Mutating a nanobody against a Roseburia nucleotide pyrophosphohydrolase

The target was a nucleotide pyrophosphohydrolase from Roseburia, possibly one domain of it: MQGKWVNLYNILKNIEEDFLDYQNRKNLLPIREQLNNIQEFAVWFLQKNPLGMDKEAFIQTKKEIIAILQDIVSAIEENDYVLMHDAITYGVMEYLKACNPELVEAE

The starting binder was this nanobody: QLQLVESGGGLVQAGGSLRLSCTASGSSYGMGWFRQGPGKEREFVASIIRIGGSTYYVDSVKGRFTISRDNAKNTLYLQMNSLKSEDTAVYYCAARDGPNIRRIDHWGKGTRVTVSS

Backbone model:
Amino acid sequence: MQGKWVNLYNILKNIEEDFLDYQNRKNLLPIREQLNNIQEFAVWFLQKNPLGMDKEAFIQTKKEIIAILQDIVSAIEENDYVLMHDAITYGVMEYLKACNPELVEAE
Amino acid sequence: QLQLVESGGGLVQAGGSLRLSCTASGSSYGMGWFRQGPGKEREFVASIIRIGGSTYYVDSVKGRFTISRDNAKNTLYLQMNSLKSEDTAVYYCAARDGPNIRRIDHWGKGTRVTVSS
């Protein structure tokens, strides 16, 4: 069985592939359904420091994760699907890949 | 304010190689290269994300260009191999403070690359 974070990554990847279809671009419901899982990942990352970062790198990383979460909230509030796509693809999914190097091998 | 300084541009024959450098005054979420050819819009070339080091390329440079980063020196590199005349452009270092790829927060002044046949 793949880990919890690998499963979250695969769910988000499928949602991102649907965003490439213009007809699905405006529907943020699939991401909204993953918000608790995204939050759990962010909290876990910040509590466990799974990449073993030193203090200065971790402070920078905390700022980045908070900004990603703020962008997700803003995207929902303003129905900004492009901002949501960026926050998921270039934010959450990058942190998931960093924690699970085997995900990079799929491409 | 984050400062970006490019170097390494120049004149090179088609098929040749160049390595561009960009020194940053600090860290950012992602860094990358854009270019603007004669009479064209500025276009994305390559990007690297600080966390994990994921890289992204425009299709026309895949296999030929390699983006990399030395985090200790806050320096971004673009290794350009098998250069073509179509690669002639001013190359700009770019940095963004978050995942929003549409928002570039800092630009360098550019370095000119000319590829002659």

Nothing was measured, and all structures and outcomes below are computed predictions.

The first design carried R50H/R96G, and this double substitution reduced predicted affinity for the target. Binder R50 had packed against target Q60, hydrogen-bonded to target T61 and formed a salt bridge with target E64, whereas binder R96 only grazed target Y90. The variant had no reliable pose. Histidine is shorter than arginine and mostly uncharged, which made position 50 the likelier cause, but the mutations were not separated.

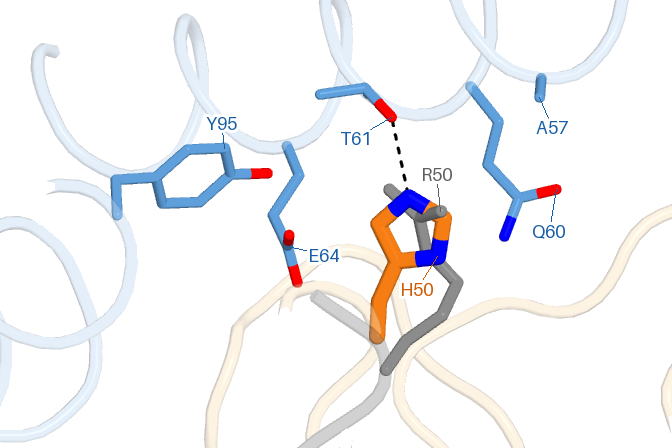
R50H near target Q60, T61 and E64, with the old side chain gray, the new one orange and target residues blue. Only one of the repeated predictions is pictured each time, with dashes for its possible hydrogen bonds; a bond that most other predictions lack is treated as absent in the text.

The next change was S54W/P99V, and the computed verdict was destabilizing for binding. Binder S54 had hydrogen-bonded to target E94, and binder P99 had rested on target I68, A87 and Y90. No dependable complex emerged. Tryptophan may have crowded a small polar site, or valine may have altered a loop shaped by proline.

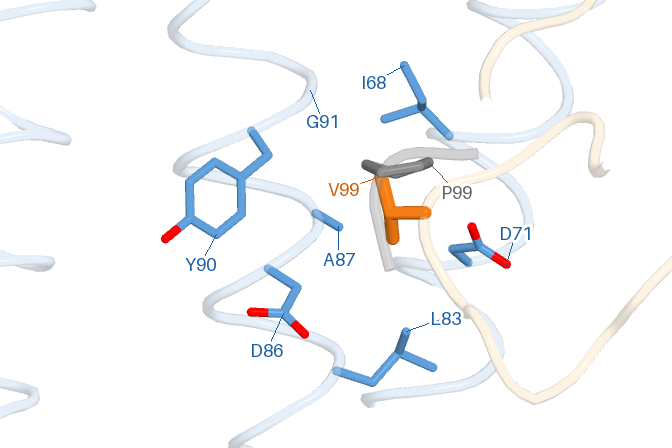
P99V near target I68, A87 and Y90.

It seemed from the prediction that I51F, placed in the running best, was strongly unfavorable to binding. Binder I51 had nestled among target L51, E94, Y95 and A98. The variant could not be placed with confidence, but a rigid aromatic ring was plausibly too large for this mostly hydrophobic site.

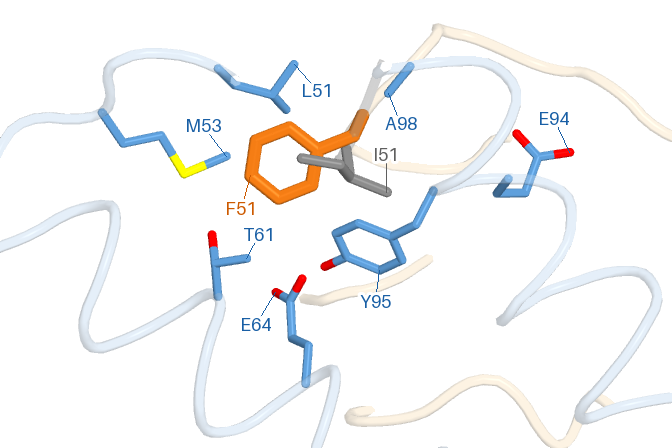
I51F near target L51, E94, Y95 and A98.

The Y29L/R50K variant's modelled binding fell far below the running best. Binder Y29 had lain against target E64 and Y90 and hydrogen-bonded to the latter's backbone. Leucine lacks both ring and hydroxyl, while lysine keeps arginine's charge without its broad array of hydrogen-bond donors. Either loss could have mattered, and the pose was uncertain. The starting design remained the running best.

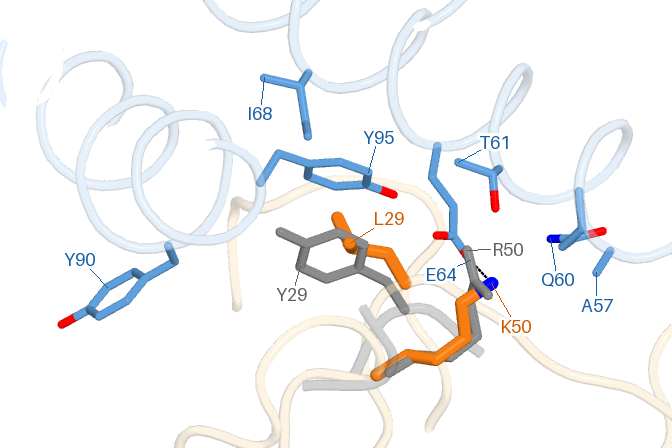
Y29L/R50K near target Q60, T61, E64 and Y90.

The N100S variant looked like a much better binder than the running best in the prediction. Binder N100 had leaned on target L83, yet serine made no consistent target contact, so the contacts did not explain the gain. N100S was carried forward.

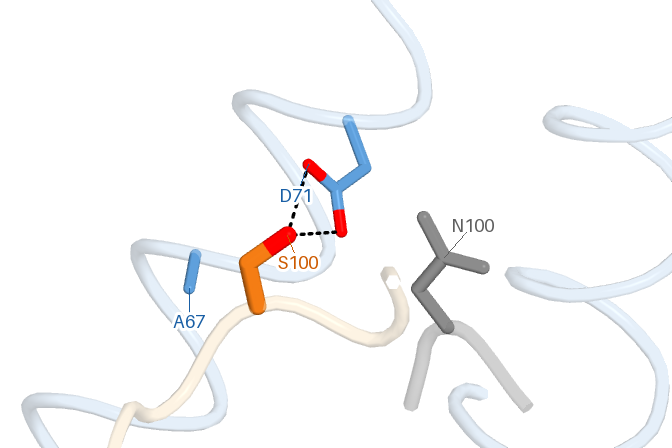
N100S near target A67 and D71, with the old binder overlaid on the new pose.

For this binder, I51T was predicted to hinder binding severely. Binder I51 had packed against target L51, E94 and Y95, and with threonine no trustworthy pose remained. Threonine keeps the branched shape but is smaller and polar. Together with the phenylalanine result, this suggested that the site selected for both size and hydrophobicity.

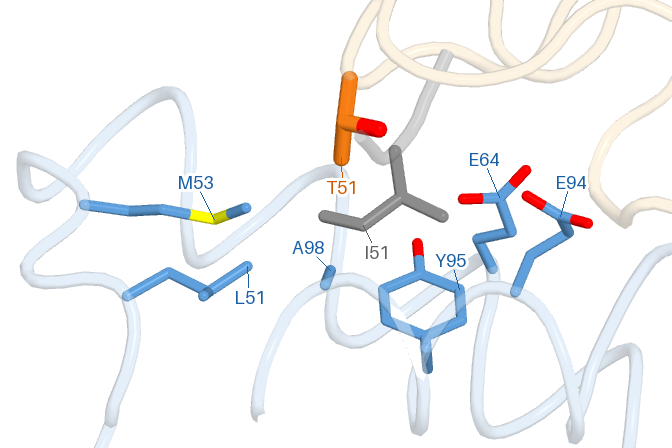
I51T near target L51, E94 and Y95.

The S54G substitution reduced expected affinity for the target. The binder's serine had hydrogen-bonded to target E94, which glycine only brushed. Binder I49 gained packing on target Y90 and binder R102 a salt bridge to target E78, but these apparently did not make up for the lost bond to the carboxylate.

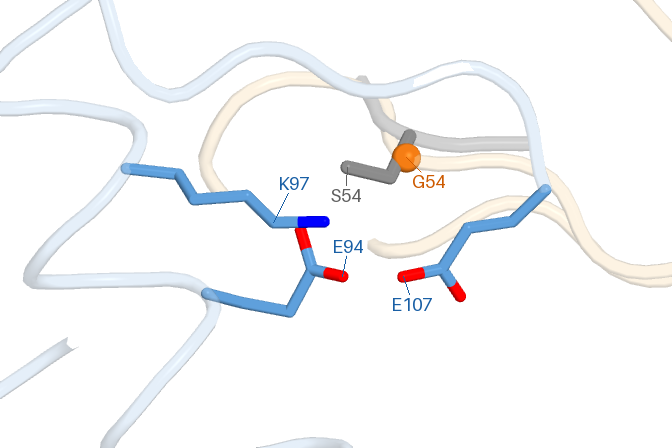
S54G near target E94 and K97.

For I49L/R96D, the computed verdict was strongly destabilizing for binding. Binder I49 had packed against target E94, binder R96 had no lasting target contact, and the variant's placement was unresolved. Leucine's different branching might have disturbed packing, or the charge reversal might have been costly near an acidic surface.

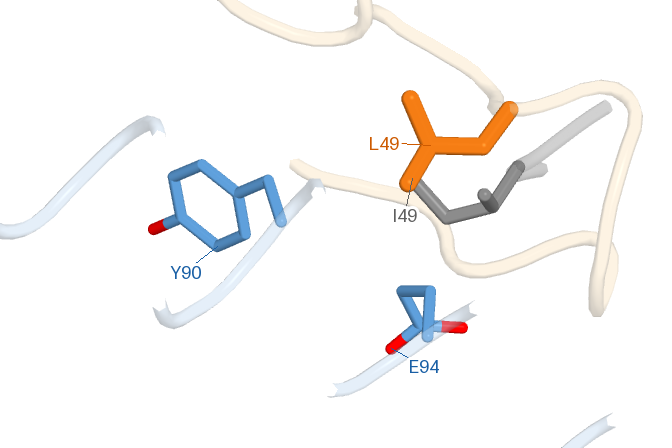
I49L near target Y90 and E94.

It seemed that Y29F/S100R, placed in the running best, was favorable to predicted binding. Binder Y29 by then packed only against target E64, whereas phenylalanine also reached target I68, a suitable partner for a nonpolar ring. Binder R100 lay against target L83 and D86, where serine had held nothing steadily. Either mutation could have supplied the gain, and both were carried forward.

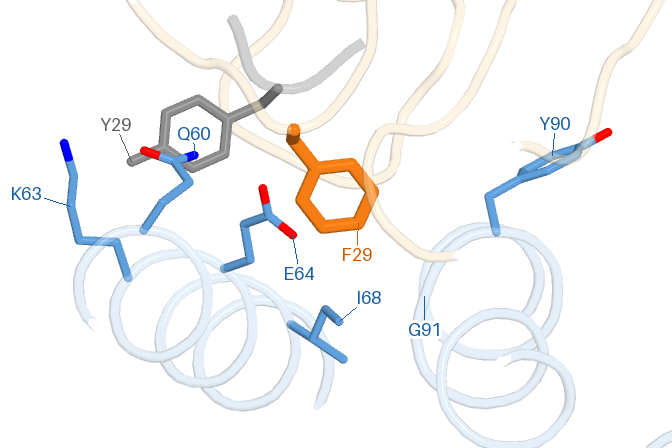
Y29F near target E64, I68 and Y90.

The R50Y variant's computed binding greatly underperformed the running best. Binder R50 had still engaged target Q60, T61 and E64, and its replacement left no credible pose. Tyrosine can pack and donate a hydrogen bond, but it cannot form a salt bridge with glutamate, which probably contributed.

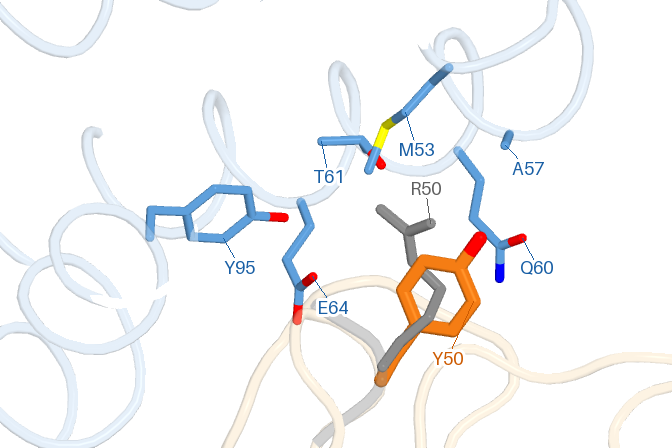
R50Y near target Q60, T61 and E64.

The G52W variant looked, as modelled, like a far worse binder than the running best. Binder G52 had made only glancing contact with target A98, and no firm pose was found with tryptophan. A light contact does not imply spare room, and the large indole probably did not fit.

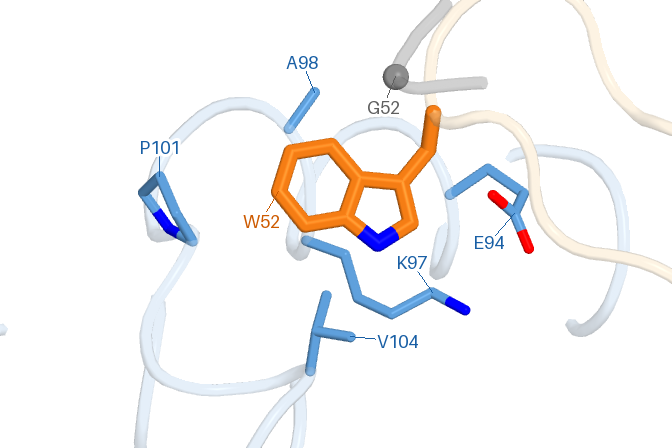
G52W near target E94, K97 and A98.

For this binder, R50S was expected to hinder binding greatly. No convincing complex formed, and serine was presumably too short to reproduce arginine's bonds to target T61 and E64. Every design replacing binder R50 had lost ground, consistent with a need for reach, charge and hydrogen bonding together, although histidine and lysine came with second mutations.

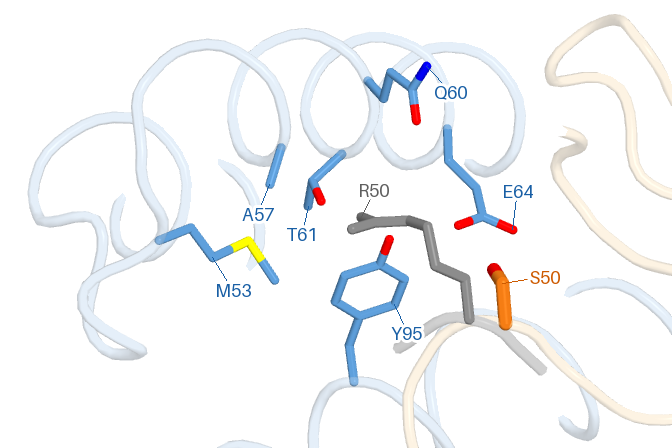
R50S near target Q60, T61 and E64.

The F29L substitution sharply reduced predicted affinity for the target. At binder position 29, leucine still packed against target E64 and added a backbone hydrogen bond to it, but no longer reached target I68. Binder P99 also lost target Y90, while binder R100 gained a salt bridge to target D80. The new polar contacts seemed a poor exchange for hydrophobic packing.

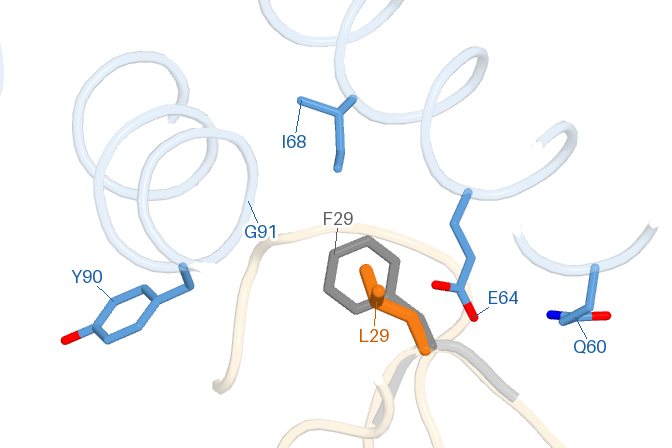
F29L near target E64, I68 and Y90.

With S27D/F29P, the computed verdict was heavily destabilizing for binding. Binder S27 had touched target Q60, but aspartate found no steady partner, and proline at 29 kept target E64 while losing target I68. Binder R50 stopped packing on target Q60, as did binder P99 on target Y90. The added negative charge, the missing aromatic ring or proline's backbone constraint could each have contributed.

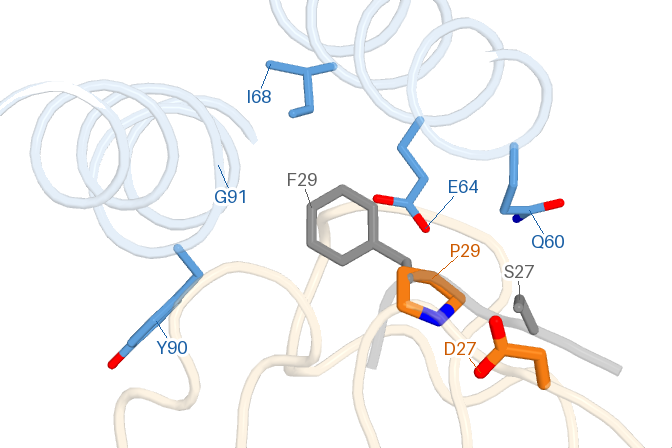
S27D/F29P near target Q60, E64, I68 and Y90.

It seemed that F29R, placed in the running best, was highly unfavorable to modelled binding. Arginine retained target E64 but not target I68. Binder I51 gained target M53, but binder S27 lost target Q60, and binder P99 lost target A87 and Y90. All three designs replacing F29 had thus separated binder P99 from target Y90, suggesting that an aromatic ring at 29 helped seat the neighboring loop.

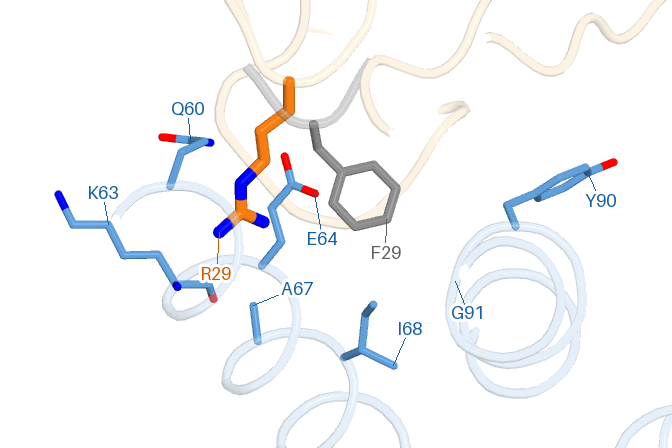
F29R near target E64, I68 and Y90.

The D97G variant's predicted binding underperformed the running best. Binder D97 had scarcely touched target A67, and glycine made no stable contact, yet the pose shifted. Binder F29 left target I68 for target Q60 and K63, binder S28 gained a backbone hydrogen bond to target Q60 as binder S27 lost its contact there, and binder P99 lost target A87. Aspartate may have supported a loop shape that flexible glycine could not hold.

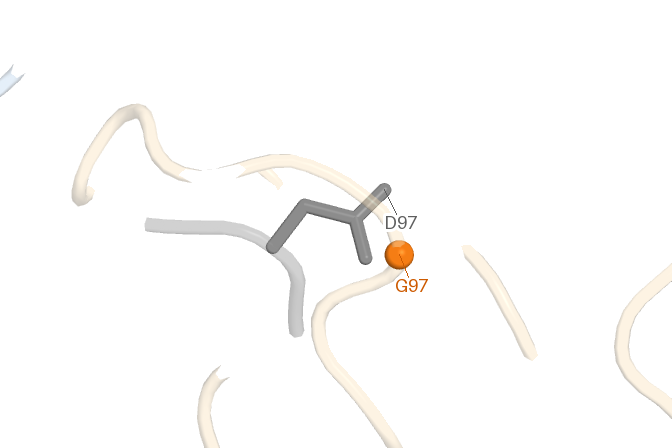
D97G, with the old binder overlaid on the new pose and no target residue near enough to draw.

The G52S variant looked like a better binder than the running best in the prediction. Where glycine had only skimmed target A98, serine packed against target E94 and hydrogen-bonded to it. Binder I101 gained a backbone hydrogen bond to target D86, while binder R100 lost its packing there. Unlike tryptophan, serine was apparently small enough to fit while offering the carboxylate a donor. G52S was kept.

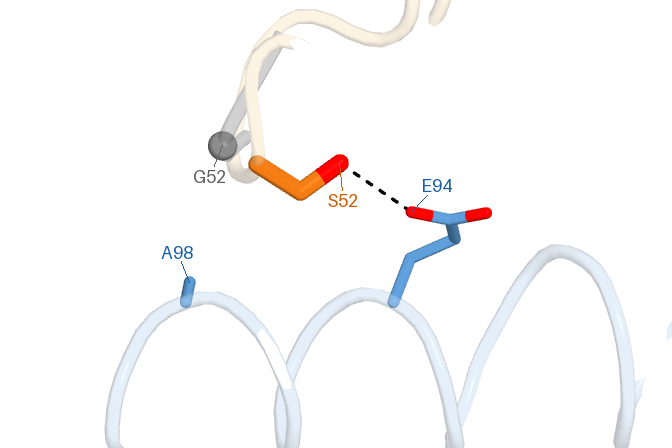
G52S near target E94 and A98.

The best design overall carried Y29F/G52S/N100R relative to the start and was predicted to bind far better, with a confidently modelled interface: QLQLVESGGGLVQAGGSLRLSCTASGSSFGMGWFRQGPGKEREFVASIIRISGSTYYVDSVKGRFTISRDNAKNTLYLQMNSLKSEDTAVYYCAARDGPRIRRIDHWGKGTRVTVSS

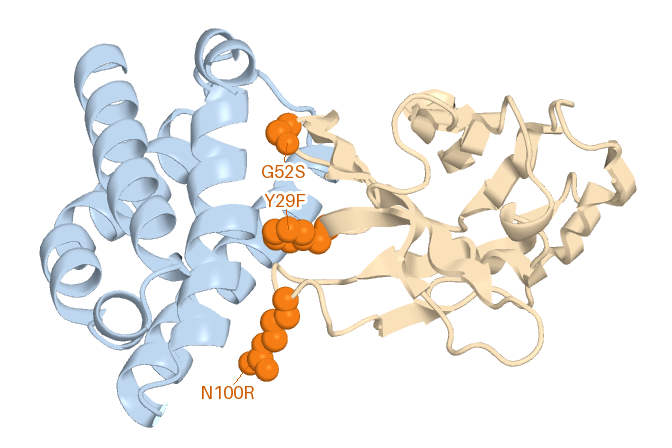
The final complex, with the target pale blue, the binder pale orange and side chains differing from the start as orange spheres.

The predictions favored a binder with arginine at 50 to engage target T61 and E64, and a medium-sized hydrophobic isoleucine at 51 against target L51 and Y95. They also favored an aromatic ring at binder position 29, where phenylalanine shared target I68 and Y90 with binder P99. Around target E94 they favored hydroxyl donors, with small serines at binder positions 52 and 54 joining binder Y56. Arginine suited binder position 100, ending with packing on target L83 and a salt bridge to target D71, though its contribution was never isolated. The changes to avoid, by these predictions, were replacing binder R50, putting a bulkier or polar residue at 51, adding a large side chain at 52, removing the aromatic ring at 29, and introducing glycine at 54 or 97.